Side-chain substitutions in a minibinder against archaeal VapC

The site considered here, on the archaeal tRNA(fMet)-specific endonuclease VapC, is a largely helical surface where aromatic and aliphatic side chains lie among polar and charged ones. A binder has to cover the nonpolar groups while leaving their neighbors in reach of water or a suitable partner.

Target sequence: MKFYFLDTSALVKRYHSEKGTDKIDKIFFEDDRAIVISSISITEMVSALNRKKEDKIISKEDLKIALSKFFHDAIKDFLIIELDGEHIKGSIMLVLKRNIRTLDALQLAVALGLKELKVTFVCADKKLVSVAEKEGLQTINPEL

Starting minibinder, 65 residues: SSLRWGVVLAAFLEVRSLGGLLDPDVKELMRNLVDAAKNDAPDETFDRAVADALEGAERYHRERR

The predicted pose of the binder on its target:
């Protein structure tokens, strides 16, 4: 089984076609794979898709379709990791060591907690991908 | 509406916290709620779907204690 931690910058591409959607779709259609997100990712996804509607990139109808698909996937497919005190401690260390944003540090801390599963960190942010690599994770940037 | 998707999110998190997504019957109730929001169901139908999902998750949780 292959484990993929999808940062919101990558996961959103499943629900709104943009650069990198084809690579995210390939991950979703792999046999014997697990899609992993954090509990924070749920709010981030709702926010990211709603922002696309507010910016008129998608319609109100498209937003409803996208949110429906996301929640259906979350119910049936996603492994959702609850944040805990170790993730919070890890995120603080990442912020101080790597100077990354709070939410990015929390997401990366969750992914690092899965390092023994050889999780692949999937993220479209070049800086965060670089930090994940320095912390010893395999990475995919779907926009490259 | 956007407010309904906030309710769906809250219900999803509560159902999940109770372990309800491990139970096929509760999963179905949660899917019905998502569909009610997508399809702009009447308020009574949407409110019933919310109640059903939460009640199902509560029952599942209680029976496994």
């Amino acid at each position: 089984m292959k484990f993929y931690f999808l940062d919101t910058s990558a996961l959103v591409k499943r629900y709104h076609s943009e650069k990198g959607t084809d690579k995210i779709d390939k991950i979703f259609f792999e046999d014997d794979r697990a899609i992993v997100i954090s509990s924070i990712s749920i709010t981030e996804m709702v926010s990211a898709l709603n922002r696309k509607k507010e910016d008129k990139i998608i319609s109100k109808e498209d937003l409803k379709i996208a949110l429906s698909k996301f929640f259906h996937d979350a119910i049936k497919d996603f492994l959702i990791i609850e944040l805990d005190g170790e993730h919070i401690k890890g995120s603080i260390m990442l912020v101080l060591k790597r100077n990354i944003r709070t939410l990015d540090a929390l997401q990366l801390a969750v992914a690092l907690g899965l390092k023994e599963l050889k999780v692949t960190f999937v993220c479209a942010d070049k800086k965060l991908v670089s930090v994940a690599e320095k912390e010893g994770l395999q990475t995919i940037n779907p926009e490259l | 509406s956007s407010l309904r998707w906030g309710v769906v999110l809250a219900a999803f998190l509560e159902v999940r916290s109770l372990g309800g997504l491990l139970d096929p019957d509760v999963k179905e109730l949660m899917r019905n709620l998502v569909d009610a929001a997508k399809n702009d169901a009447p308020d009574e139908t949407f409110d019933r779907a919310v109640a059903d999902a939460l009640e199902g998750a509560e029952r599942y949780h209680r029976e496994r204690r």

Binder helices 1 and 2 lie around target F71 and I75. Binder R16 pairs with target E82, and binder D40, in the loop after helix 2, pairs with target K64. All structures and binding effects are computed, not measured. Each trial alters the parent sequence, meaning the best binder so far, and is compared with it.

In trial 1, the modeled complex suggests that K27E loosens binding. In binder helix 2, K27 rests against target I75, whereas the glutamate variant cannot be placed reliably. An acid may be unwelcome near target I75, but there is no dependable structure to test that inference.

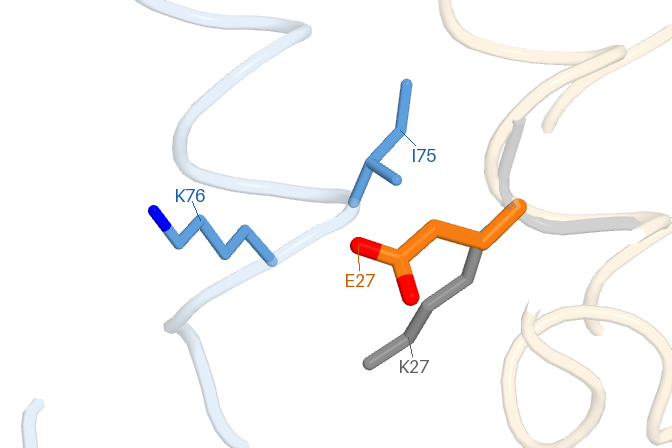
K27E is shown with the old side chain in gray, the new one in orange, and target I75 and K76 in blue. The close-ups each come from a single predicted structure, whose polar contacts are dashed; the description keeps to bonds found in a majority of the models.

In trial 2, D35E is predicted to be binding-neutral. This helix 2 aspartate hydrogen-bonds to target H72. The longer glutamate keeps that bond, packs against the histidine and also bonds to target S68, while binder L9 loses contact with target F71. The extra reach brings no net benefit, and D35 stays.

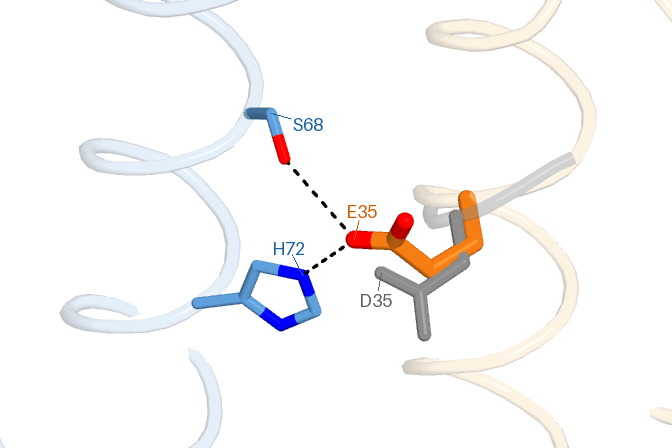
D35E is shown with target S68 and H72.

In trial 3, the W5I variant is expected to engage the target less strongly than the parent sequence. In helix 1, W5 spreads across target K64, L67, S68 and F71. The variant has no trustworthy pose, but a small, branched side chain probably cannot cover the same surface.

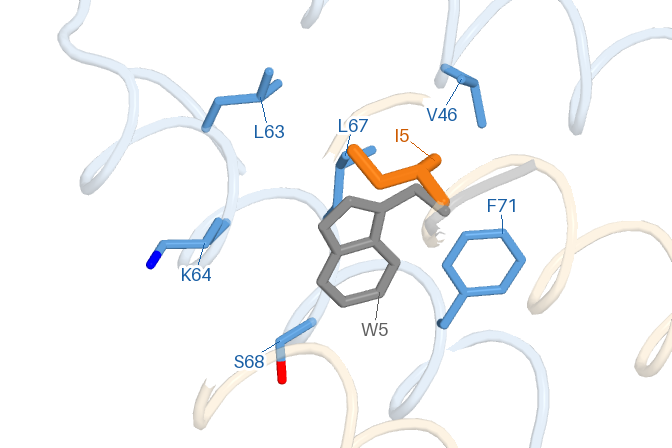
W5I is superimposed on the parent pose, near target K64, L67, S68 and F71.

In trial 4, the D40Y form is predicted to perform worse than the parent sequence. The loop aspartate lies against target K64 and forms a salt bridge with it. The variant's placement is uncertain, although the inability of neutral tyrosine to form that ion pair is a plausible cause.

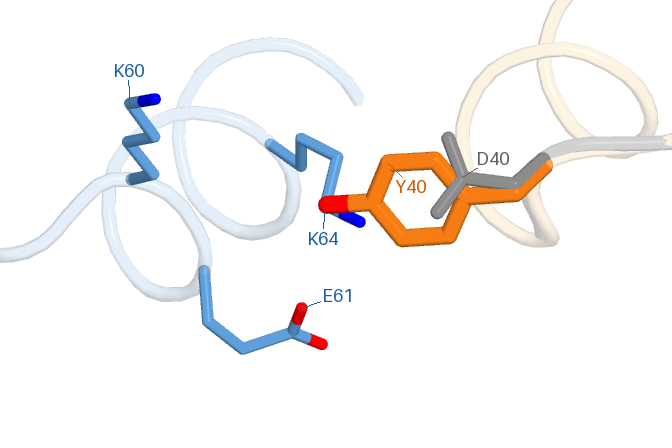
D40Y is superimposed on the parent pose, near target K60, E61 and K64.

In trial 5, the sequence containing K38E is modeled to bind more loosely. K38, late in helix 2, touches target S68, and no reliable complex emerges with glutamate. Repulsion from nearby target E61 is one possibility. The starting design remains the parent sequence.

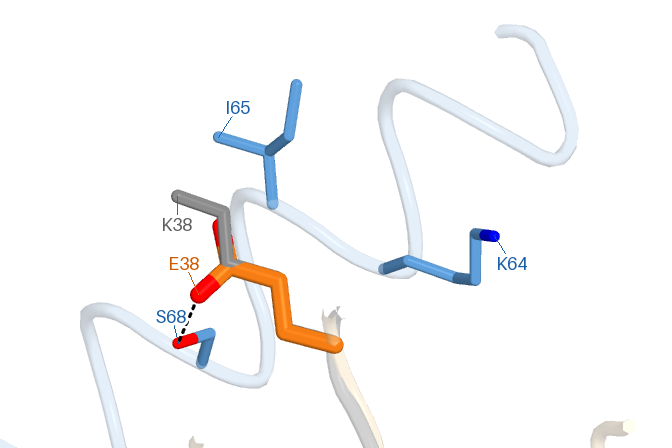
K38E is shown with target K64, I65 and S68.

In trial 6, with K27R, the predicted affinity rises sharply. Arginine lies against target I75 just as lysine does, preserving the positive charge in a broader, flatter group. The contacts do not explain so large a gain. K27R is carried forward.

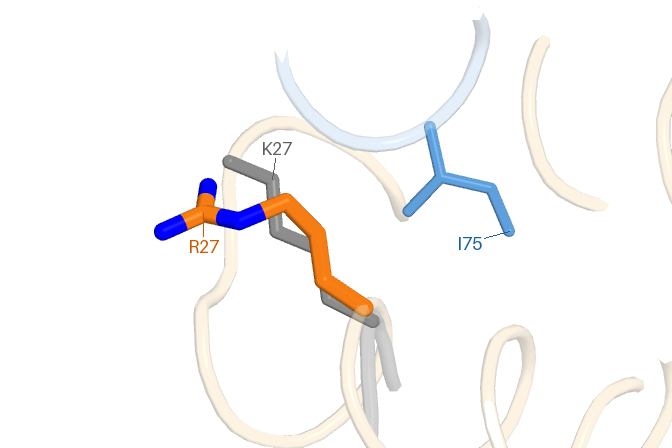
K27R is shown beside target I75.

In trial 7, the modeled complex suggests that L9A tightens binding greatly. In the parent sequence, this helix 1 leucine contacts target I42, whereas alanine contacts target F71. Alanine favors helices, and its small methyl group may let helix 1 settle more comfortably over the aromatic ring. L9A joins the parent sequence.

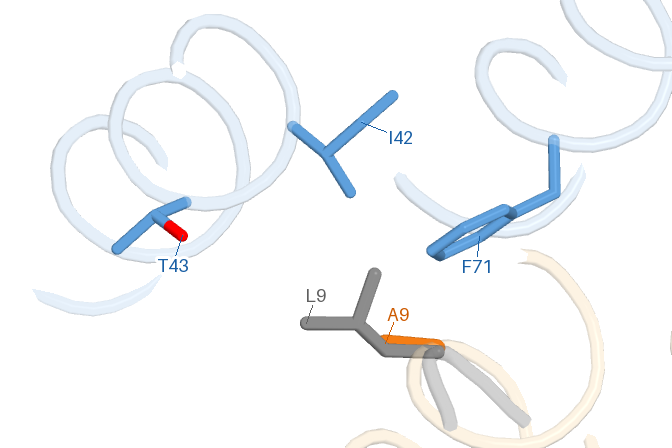
L9A is shown with target I42, T43 and F71.

In trial 8, R31Q is computed to be binding-neutral. Both side chains reach from helix 2 to target H72 and I75. This suggests that the packing depends more on the side chain's carbon atoms than on its charge. R31 is retained.

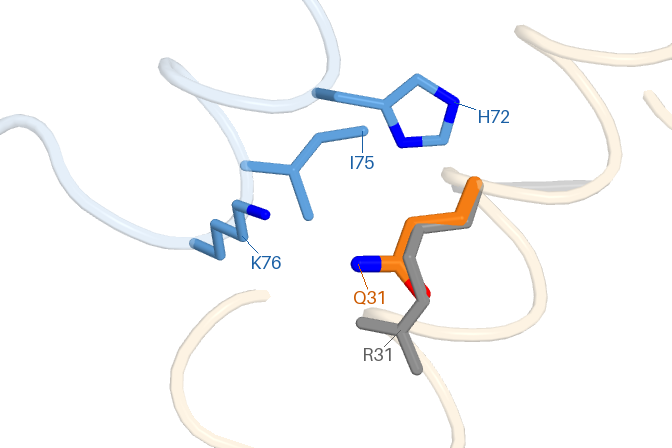
R31Q is shown with target H72, I75 and K76.

In trial 9, the K38Y variant is predicted to engage the target about as strongly as the parent sequence. Tyrosine keeps lysine's contact with target S68, extends to K64 and I65, and adds a backbone hydrogen bond with K64. Meanwhile, binder D40 stops packing against that target lysine. These changes may offset one another, and K38 stays.

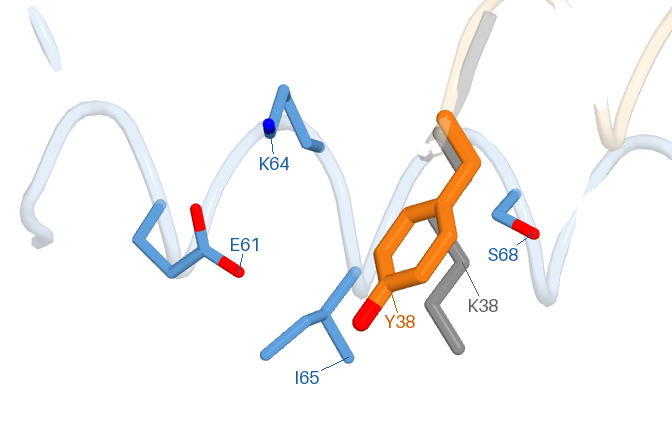
K38Y is shown with target E61, K64, I65 and S68.

In trial 10, the A37Y form performs far worse than the parent sequence in the model. The helix 2 alanine only grazes target K64. Tyrosine packs against it, while binder D40 loses its own packing there and sits near the like charge of target E61. The bulky ring probably forces the loop into an unfavorable arrangement. Lost D40 packing is unlikely to be the whole cause, since K38Y tolerates it.

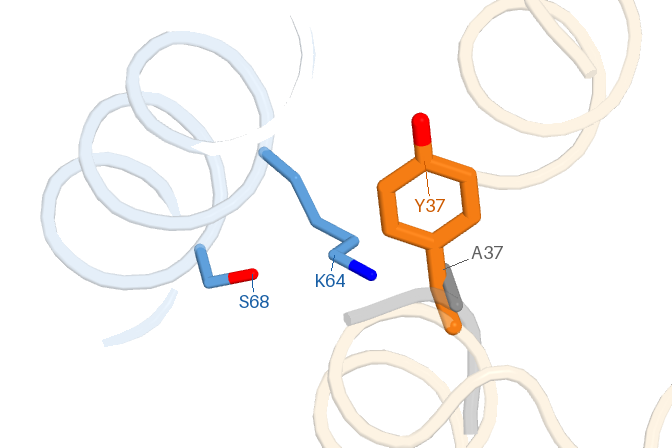
A37Y is shown with target K64 and S68.

In trial 11, the sequence containing R31M is expected to bind with essentially unchanged tightness. Methionine preserves the contacts with target H72 and I75 and adds one with K76. A flexible nonpolar chain apparently serves as well as arginine here, and the substitution is not adopted.

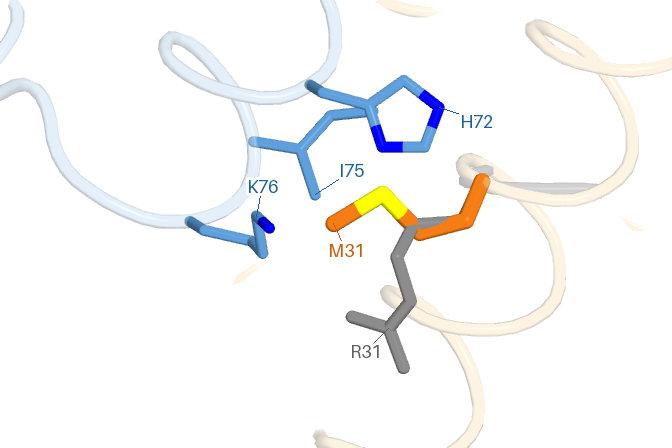
R31M is shown with target H72, I75 and K76.

In trial 12, with W5F, the computed affinity stays about where it was. Phenylalanine covers target K64, L67, S68 and F71, as tryptophan does. Taken with the loss for isoleucine, this suggests that the patch favors an aromatic face and that a single ring suffices. W5 remains.

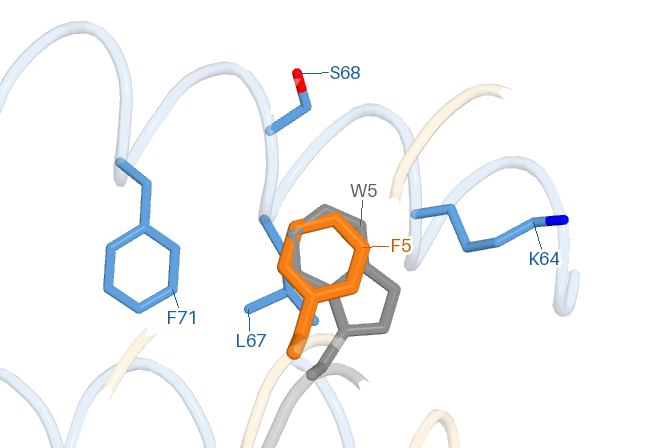
W5F is shown with target K64, L67, S68 and F71.

In trial 13, the modeled complex suggests that K38R does not appreciably change binding. Arginine still touches target S68, and it adds packing on target K64 and I65 and a salt bridge to E61. Surface ion pairs often barely repay the cost of shedding water, which may apply here. Lysine is kept.

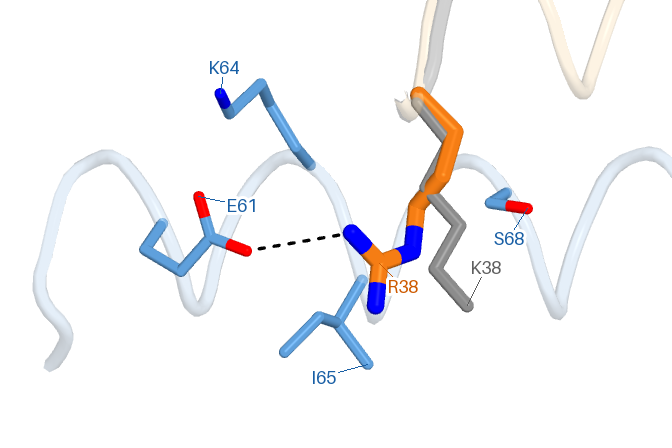
K38R is shown with target E61, K64, I65 and S68.

In trial 14, R16H/R64N is a predicted gain for binding. In helix 1, histidine retains arginine's packing on target I80 and its hydrogen bond to that strand residue's backbone. The salt bridge to target E82 gives way to a hydrogen bond and packing, and binder loop residue L21 gains contact with target I75. Binder position 64, in helix 3, makes no lasting target contact before or after. The compact imidazole may suit this polar spot, but neither substitution is tested alone, so neither can be credited. Both are carried forward.

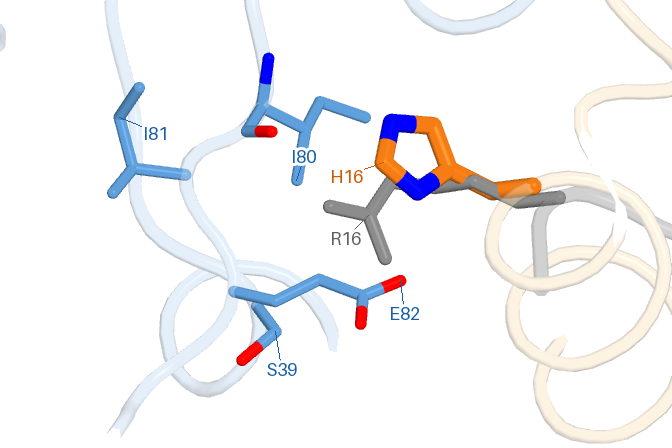
R16H is shown with target S39, I80, I81 and E82.

In trial 15, the K38V/D40Y variant is expected to engage the target less strongly than the new parent sequence. Valine keeps the contact with target S68 and adds packing and a backbone hydrogen bond with target K64. Tyrosine still packs on K64 but replaces the salt bridge with hydrogen bonds to target E61 and K64. A cost for losing the ion pair would agree with trial 4, although valine may also contribute.

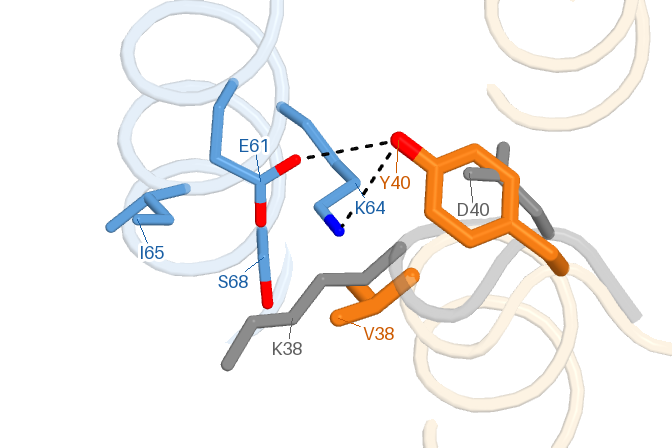
K38V/D40Y is shown with target E61, K64, I65 and S68.

In trial 16, the R31H form is predicted to perform on a par with the parent sequence. Histidine maintains the packing on target H72 and I75 and adds a hydrogen bond to H72. Elsewhere, binder V34 reaches target H72 and binder K38 reaches target I65, while binder L13 leaves target I42. Position 31 again appears tolerant, and arginine stays.

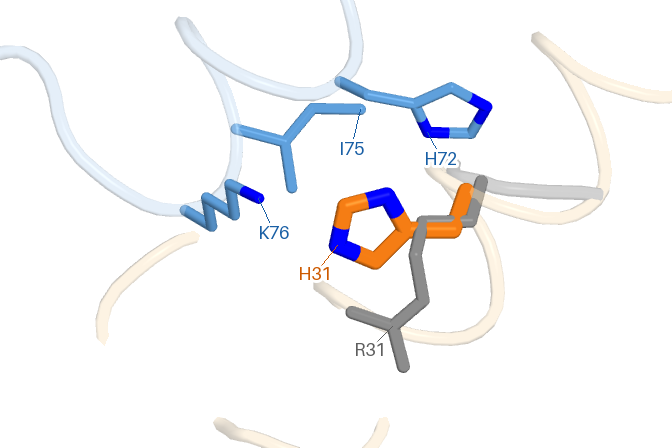
R31H is shown with target H72, I75 and K76.

In trial 17, the sequence containing K38I is modeled to bind more loosely. Isoleucine touches target K64 and I65 as well as S68, and binder V34 gains contact with target H72, so the contacts leave the loss unexplained. Branching close to the backbone, a feature shared with valine, may fit this end of the helix poorly.

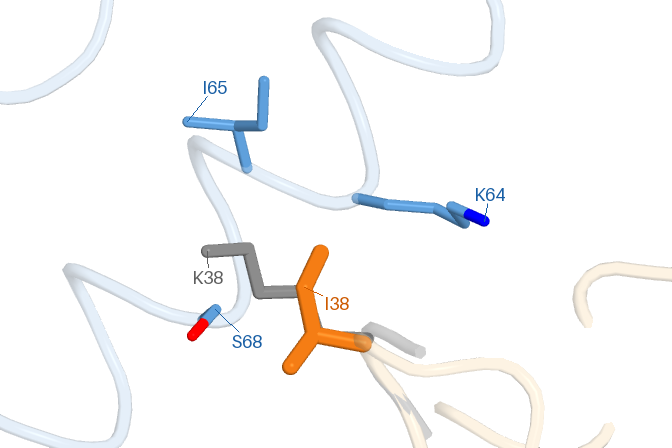
K38I is shown with target K64, I65 and S68.

In trial 18, with D40E, the predicted affinity holds roughly steady. Glutamate preserves both the packing and the salt bridge with target K64, suggesting that charge matters more than exact length in this loop. D40 is retained.

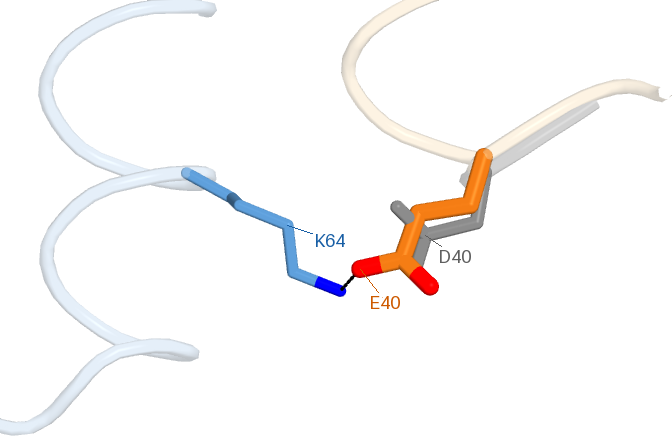
D40E is shown beside target K64.

In trial 19, the modeled complex suggests that R27K leaves binding much the same. Either residue rests on target I75, and arginine is kept. The reversal does not undo the large gain of trial 6, so arginine's advantage may depend on the surrounding sequence or partly reflect variability in the predictions.

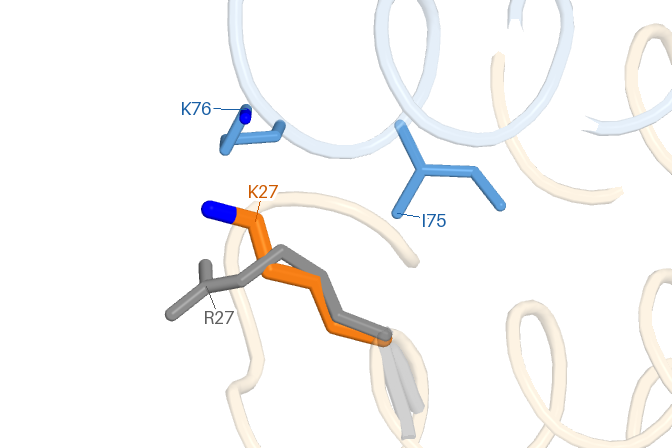
R27K is shown with target I75 and K76.

The best design overall carries L9A/R16H/K27R/R64N. It is predicted to bind far better than the starting design, and its interface is modeled with confidence.

Final sequence: SSLRWGVVAAAFLEVHSLGGLLDPDVRELMRNLVDAAKNDAPDETFDRAVADALEGAERYHRENR

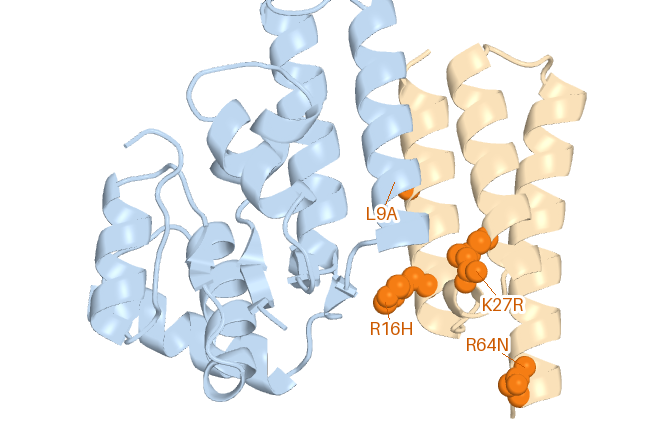
The final complex is shown with the target in pale blue, the binder in pale orange and the L9A/R16H/K27R/R64N side chains as orange spheres.

The predictions favor a binder that covers target F71 and I75 with nonpolar surface from two helices. Binder W5, V8, A9, F12 and V34 surround target F71, while binder F12, L21, M30 and the long chains at 27 and 31 cover target I75. Binder L13 extends this surface to target S39 and I42. Among the positions varied, 5 favors an aromatic ring, 9 favors alanine over leucine, and 27 favors a basic residue. Position 31 accepts arginine, glutamine, methionine or histidine.

Around this core, the favored design places an acid of either length at binder position 40, opposite target K64, and at 35, opposite target H72. Histidine at binder position 16, assessed only together with R64N, hydrogen-bonds to target I80 and E82, and binder position 38 accepts lysine, arginine or tyrosine. The predictions argue against isoleucine at 5 or 38, glutamate at 27 or 38, and tyrosine in place of the small A37 or the acidic D40. Added contacts at the rim do not by themselves improve predicted binding.